Mutating a nanobody against a nuclear transport factor 2 family protein

A phenylalanine on one of the target's strands marks this site, with a glycine loop on one side, a lysine on the other and more hydrophobic side chains nearby. The target is a nuclear transport factor 2 family protein from Bacillaceae, and the binder is a nanobody. All structures and binding outcomes here are computed, and none is measured.

Target sequence: MENNYSDCQEIKVIAPADCGNSPRKFLLKDMIIAFARNDIDFITKYTADNVCWNIVGFKTVRGINEVIELLQRKNTDKMVEINIHTIITHGKTGAVNGILKSGDSKAYEFCNVYHFISAGKNTIKEITSYVIQAAP

Starting nanobody: EVQLVESGGGLVQPGGSLRLSCAASGYTFGNNAMGWYRQAPGKGREFVAAIFVFGLTEYADSVKGRFTISRDNSKNTVYLQMNSLRAEDTAVYYCAASVGRPGRYDYWGQGTQVTVSS

Backbone model:
Amino acid sequence: MENNYSDCQEIKVIAPADCGNSPRKFLLKDMIIAFARNDIDFITKYTADNVCWNIVGFKTVRGINEVIELLQRKNTDKMVEINIHTIITHGKTGAVNGILKSGDSKAYEFCNVYHFISAGKNTIKEITSYVIQAAP
Amino acid sequence: EVQLVESGGGLVQPGGSLRLSCAASGYTFGNNAMGWYRQAPGKGREFVAAIFVFGLTEYADSVKGRFTISRDNSKNTVYLQMNSLRAEDTAVYYCAASVGRPGRYDYWGQGTQVTVSS
Repeated sequence: MENNYSDCQEIKVIAPADCGNSPRKFLLKDMIIAFARNDIDFITKYTADNVCWNIVGFKTVRGINEVIELLQRKNTDKMVEINIHTIITHGKTGAVNGILKSGDSKAYEFCNVYHFISAGKNTIKEITSYVIQAAP
Repeated sequence: EVQLVESGGGLVQPGGSLRLSCAASGYTFGNNAMGWYRQAPGKGREFVAAIFVFGLTEYADSVKGRFTISRDNSKNTVYLQMNSLRAEDTAVYYCAASVGRPGRYDYWGQGTQVTVSS
């Protein structure tokens, strides 16, 4: 059971209680969790084949297969806590910020901006991510 | 002041392995990419591998599947595990650290020689 990143029972999730009756805010919350867990089925279901993932300060990743490959090869300790501070949605745009904590006591502040194909479709076509390792 | 010191280079036969280390001293910004470049005699410096915050990685196509970059933030050290080495991997390997934009490295080590020869 140790060191299994796919074990969702080991990640503590803290999120605003007021996702409200917004299905899109719940989707974005679940997408943050899916990226942390490498939940490929969820990511593929809600992400366009031609997605663009701009990781500010690193690179731009193009295509769903390249996104999945990058997530699978990432070299970090498993996540133990996801603390989502704010989820905003409007039209075909959304944003989520918060803190990811790994098992080695490192914390990562993040902000993701999402663009959907349309206001009515839950398919993400573009993600812009800002990730900063918090000072100890 | 920031210093990057590479170690672990040497002479190895084709098919062998080496592990390079890059110890940073002073202040190293963990929020930007750190990476490895290499330069063979008479050639320009070429990208080998990079690691970013949260453990995101990138590799040159010529080393994918053979080389693995990693880092230990508690030791302020970046590693390059090099397996299945080939003669064309012979080069001086440089550690680099960015404090700014992608593809721009502000600090460089002095390099460590890797020679793959029978």

Numbering is sequential along each chain. The nanobody meets the site mostly through CDR2, with help from CDR1, CDR3 and the framework. Each variant is built on and compared with the reference, the best design so far.

The first variant changes V to I at position 53, against target V131, and G to A at position 55, whose backbone hydrogen bonds to that of target N75. Computed binding goes down. The model cannot place the nanobody reliably, so contacts offer no explanation.

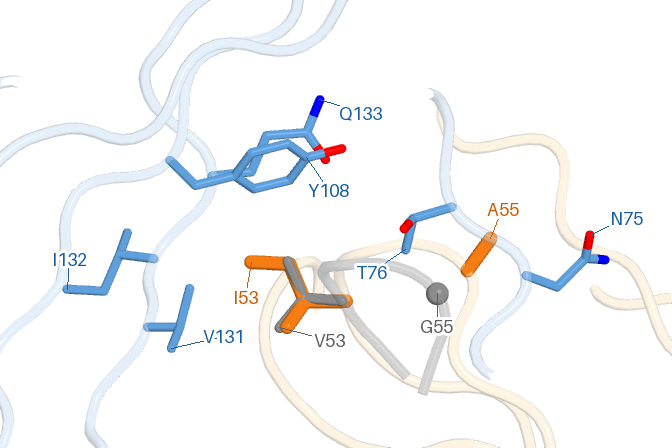
V53I and G55A near target N75, Y108 and V131, with old side chains gray, new ones orange and target residues blue. Each close-up shows one of several predicted models, with close polar atoms joined by dashes; the text goes by what most predictions agree on, which may be fewer bonds.

Next come F to Y at position 52 and F to S at position 54. The former ring rests on target I55, G57 and F58, the latter on target K74, M79, L100 and Y108. Predicted affinity decreases sharply. No dependable pose emerges, though both mutations bring hydroxyls to largely nonpolar surfaces.

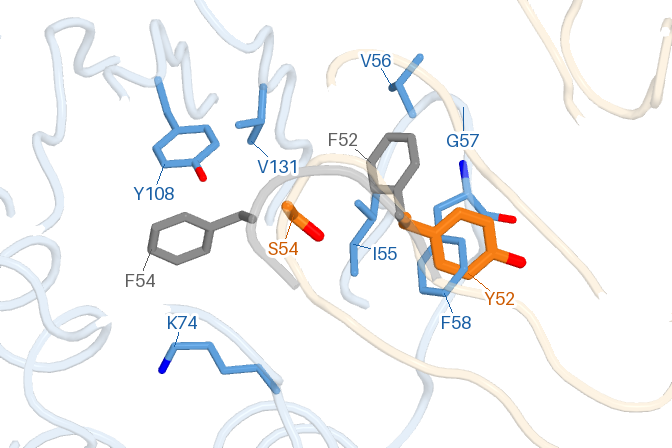
F52Y and F54S laid onto the reference pose, with target I55, F58, K74 and Y108.

Another variant makes F to L at position 54, in that same patch, and E to D at position 58, which touches target F58 and forms a salt bridge with target K59. It comes out ahead in the prediction and becomes the reference. The leucine trades target K74 for V131, while the aspartate keeps the old contacts and also pairs with target R73. Either a better hydrophobic fit or the added salt bridge could be responsible.

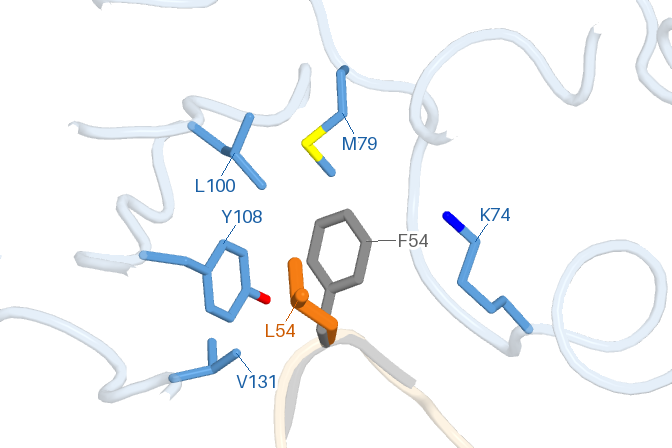
F54L among target K74, M79, L100, Y108 and V131.

A to L at position 33, which grazes target G57 and F58, is paired with F to P at position 52, on the same stretch. Computed binding goes down a long way. The pose is uncertain, but proline both removes the ring and may distort the CDR2 backbone.

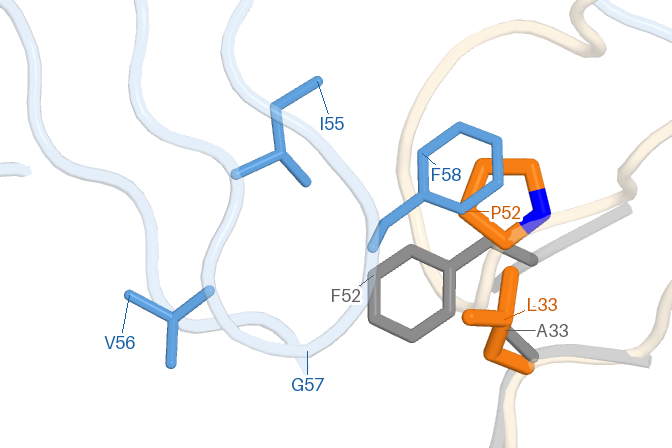
A33L and F52P laid onto the reference pose, beside target I55 to F58.

I to V at position 51, at the fringe of target F58, accompanies G to R at position 55, the backbone partner of target N75. This is computed to be unfavorable. The arginine forms salt bridges with target D77 and D104, but the backbone bond goes, binder L54 leaves target L100, and binder D58 loses target R73. The new charge pairs apparently do not repay those losses.

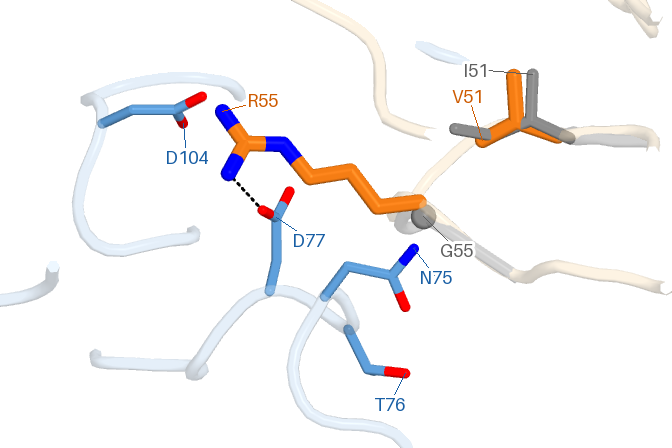
G55R with I51V, near target N75, D77 and D104.

The residues facing target G57 and F58 change again, with A to M at position 33 and F to V at position 52. Predicted affinity decreases. Both new side chains reach only target F58, binder N31 loses its hold on target I132 and Q133, and binder D58 parts from target R73. Valine is probably too short to cover what the ring did.

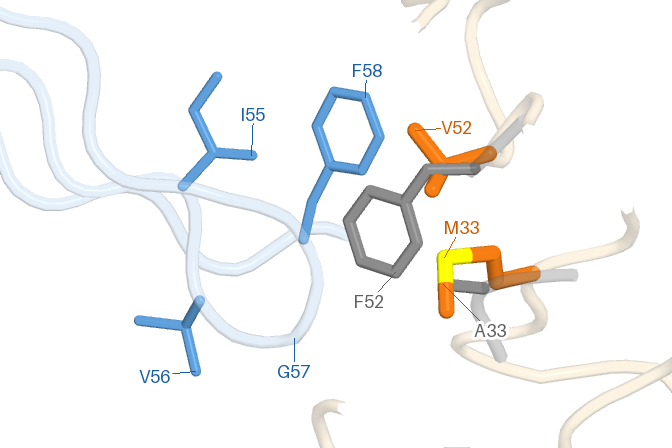
A33M and F52V beside target I55 to F58.

Now take L to M at position 54, on target M79, L100, Y108 and V131, with L to F at position 56, among target I55, F58, L70 and K74. Computed binding goes up, and both mutations are carried forward. The methionine gives up only target M79, while the phenylalanine keeps the leucine's partners and adds target W53. Fuller packing in this aromatic pocket is a plausible cause, though the mutations are not separated.

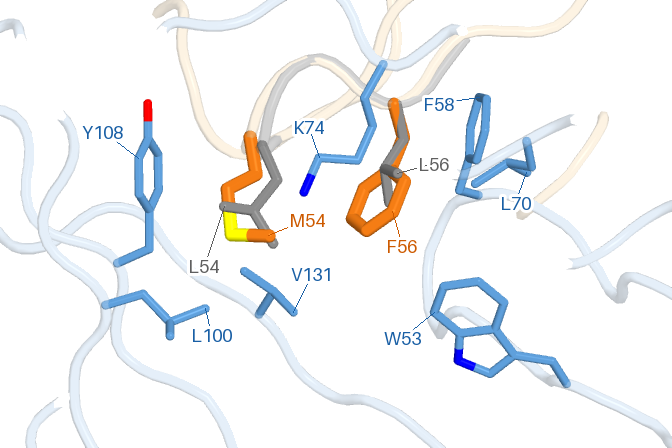
L54M and L56F with target W53, F58, L70, L100 and Y108.

A to Y at position 50, which just brushes target F58, comes with F to L at position 52, over target I55, G57 and F58. The variant comes out far behind in the prediction. With no trustworthy pose, crowding by tyrosine and loss of the flat ring are only guesses.

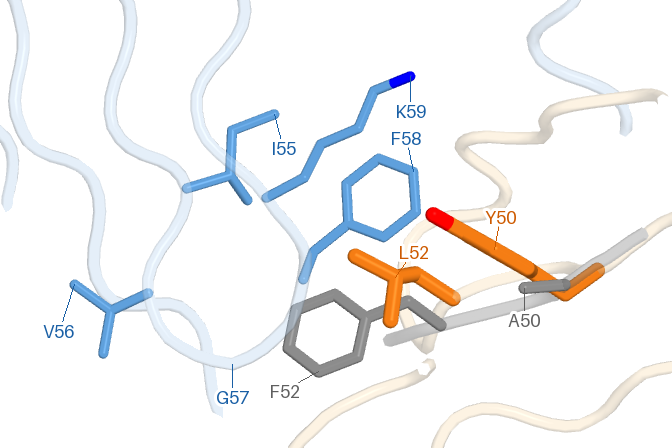
A50Y and F52L near target I55, G57 and F58.

Outside CDR2, we have G to S at position 30, lightly touching target Q133, and P to A at position 102, against target G57 and F58. Predicted affinity increases, making this the reference. Both positions keep their contacts, and binder framework residue N73 gains a hydrogen bond to target Q133. A small adjustment of the loops may allow it, but the contacts do not say which mutation helps.

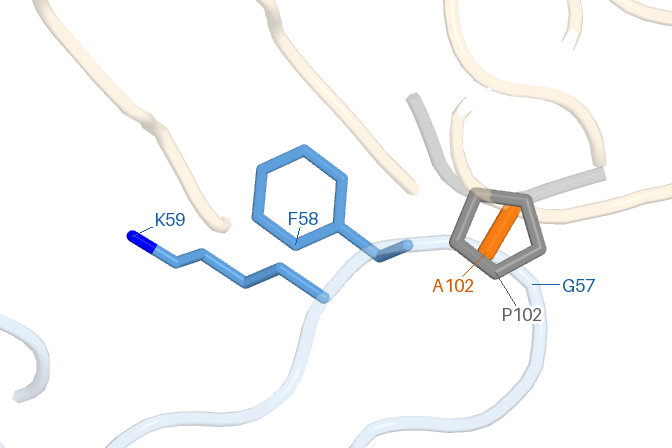
P102A beside target G57, F58 and K59.

Two starting residues return with F to L at position 56, in the target W53 pocket, and D to E at position 58, against target F58 and K59. The pair is computed to be unfavorable. Leucine no longer reaches target W53, and glutamate keeps the salt bridge but slips off target F58. Thinner packing around these aromatics is the likely cost.

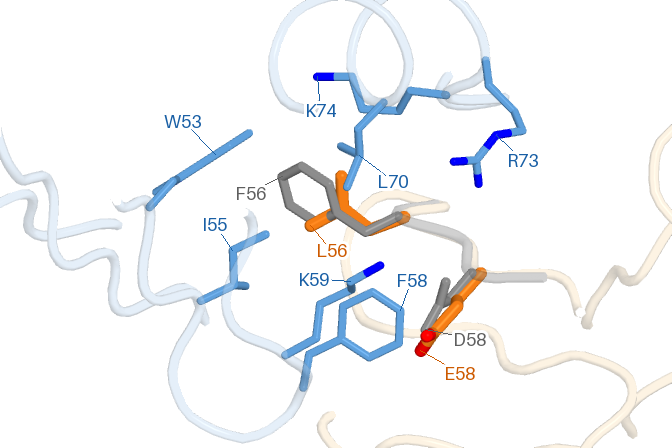
F56L and D58E with target W53, F58, K59 and L70.

The following variant carries A to I at position 50, at the edge of target F58, and F to W at position 56, between target W53, I55, F58, L70 and K74. Computed binding goes down steeply. The model settles on no clear pose; either larger side chain might overfill its space.

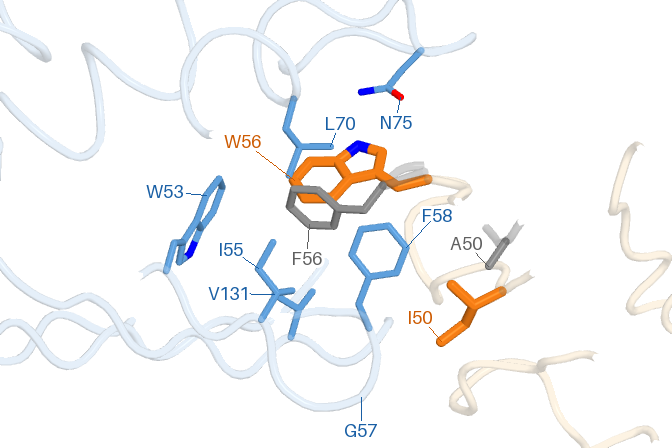
A50I and F56W near target W53, I55, F58 and L70.

A to K at position 33, close to target G57 and F58, joins Y to F at position 59, which leans on target R73. They come out behind in the prediction. The lysine hydrogen bonds to the backbone of target F58 and the phenylalanine stays on R73, but binder A102 loses target F58. The lysine may be crowding CDR3, although the missing hydroxyl could matter too.

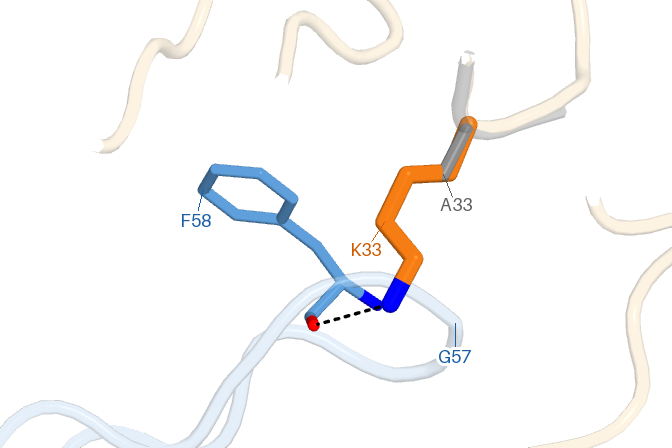
A33K next to target G57 and F58.

Then come S to L at position 30, skimming target Q133, and Y to I at position 59, on target R73. Predicted affinity decreases greatly. Neither new residue holds a lasting contact. Binder F52 moves from target G57 toward V131, binder F56 gains target L71, and binder N31 releases target I132 and Q133, suggesting that the nanobody has shifted unfavorably.

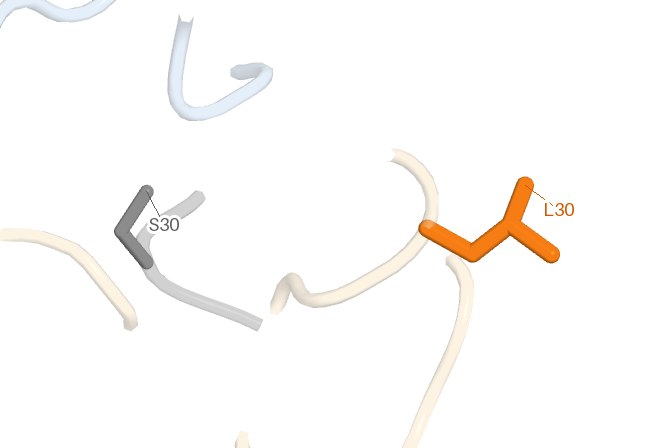
S30L with the old binder laid onto the new pose, where no target residue is near enough to draw.

A to T at position 33, beside target G57 and F58, is combined with D to S at position 58, the salt bridge partner of target K59. This is computed to be strongly unfavorable. Threonine hydrogen bonds to the backbone of target G57 and serine to target K59, while binder N31, F52 and F56 shift as in the previous variant. A neutral hydrogen bond is probably a poor substitute for the charge pair.

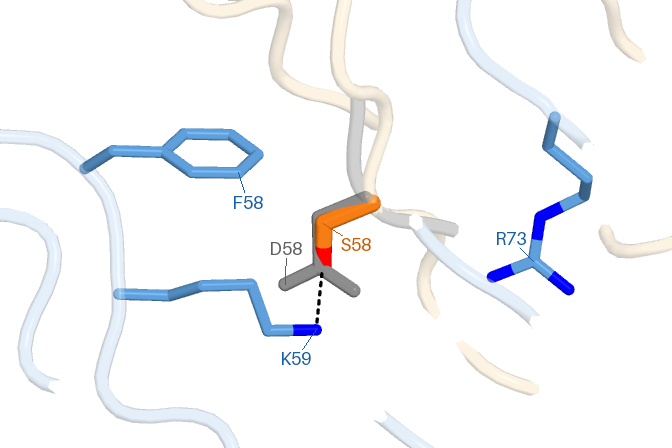
D58S with target F58, K59 and R73.

Consider F to Y at position 52, on target I55, G57 and F58, with M to G at position 54, on target L100, Y108 and V131. Computed binding goes down markedly. The nanobody adopts a different pose, with the tyrosine against target F42 and Y46 and the glycine backbone bonded to target D30. Weakening both hydrophobic anchors seems to forfeit the original site.

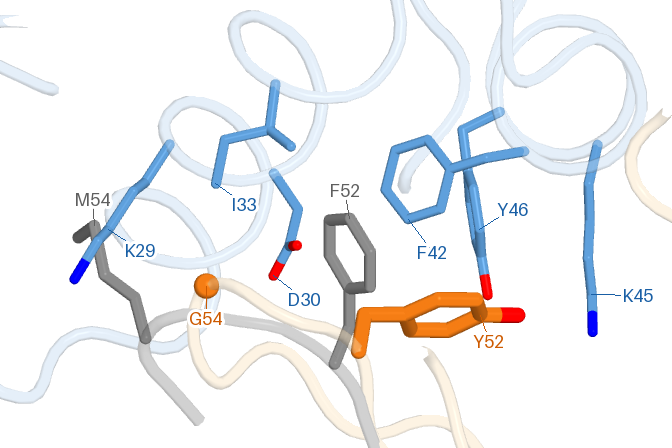
F52Y and M54G near target D30, F42 and Y46, with the old binder laid onto the new pose.

F to V at position 52, covering target I55, G57 and F58, is now tried with G to L at position 55, bonded to target N75. The variant comes out well behind in the prediction. Valine again retains only target F58. Leucine keeps the backbone bond and touches target Y108, but binder V53 loses target Y108 and I132, and binder M54 exchanges target L100 for K106. The added bulk may displace its neighbors.

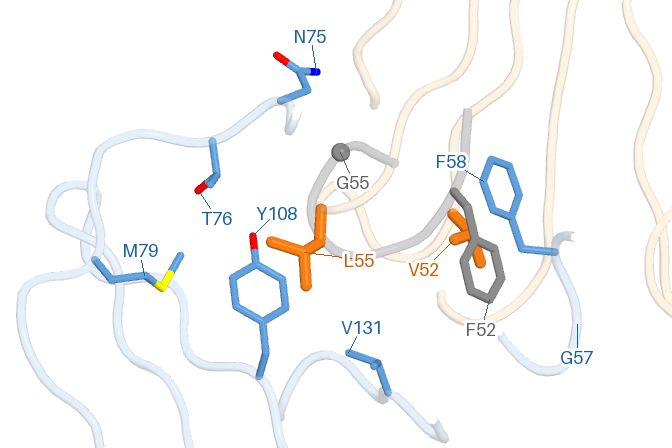
F52V and G55L with target F58, N75 and Y108.

The same two positions, with the same partners, also take F to L at position 52 and G to D at position 55. Predicted affinity decreases substantially. Leucine reaches only target F58, the aspartate sits near the like charge of target D77, and the backbone bonds from binder positions 55 and 69 to target N75 are gone. Reduced packing and repulsion probably both contribute.

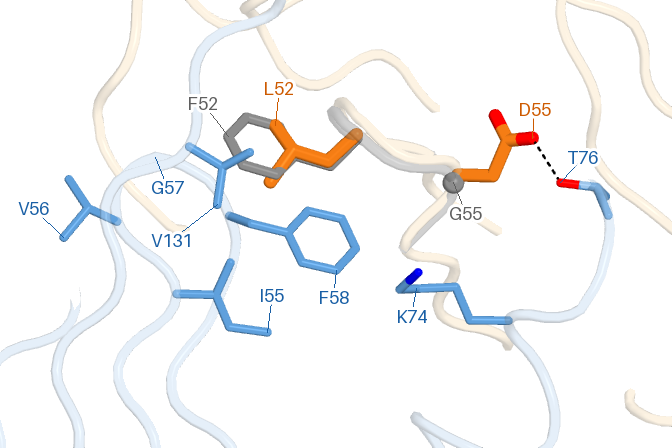
F52L and G55D near target I55, F58, K74 and T76.

The best design is the reference that gained S30 and A102, and it also carries M54, F56 and D58. Its predicted affinity is far above the start's, and its interface is modelled with confidence, although binder K64 lies near the like charge of target R73.

Final nanobody: EVQLVESGGGLVQPGGSLRLSCAASGYTFSNNAMGWYRQAPGKGREFVAAIFVMGFTDYADSVKGRFTISRDNSKNTVYLQMNSLRAEDTAVYYCAASVGRAGRYDYWGQGTQVTVSS

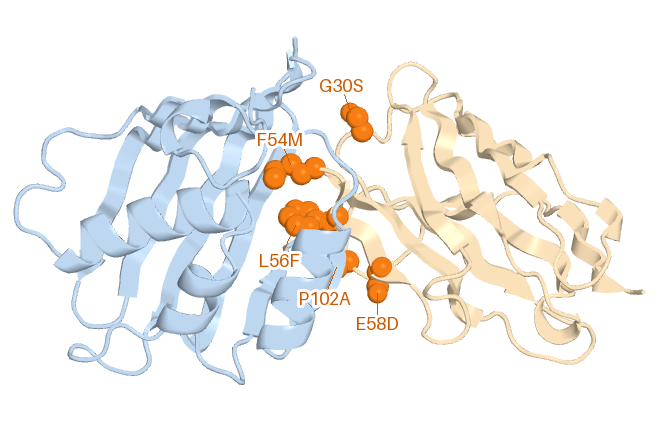
The final complex, with the target pale blue, the binder pale orange and the side chains that differ from the start as orange spheres.

What the predictions favor against this target is a hydrophobic CDR2 with polar contacts at its edges. Since mutations always come in pairs, each preference is an inference. Keep phenylalanine at binder position 52 over target I55, G57 and F58, and phenylalanine at 56 reaching target W53. Use methionine or leucine at 54 against target L100, Y108 and V131, with valine beside it at 53. Glycine at 55 suits the backbone pairing with target N75, aspartate at 58 answers target K59, and T57 and Y59 on the binder engage target R73. Small residues at 30 and 102 are favored together, with binder N31 and N73 holding target Q133. Avoid enlarging the binder's alanines at 33 and 50, adding a side chain at 55, putting tryptophan at 56, or stripping the hydrophobic side chain from 54. New hydrogen bonds and salt bridges do not raise computed binding here when existing packing is lost along the way.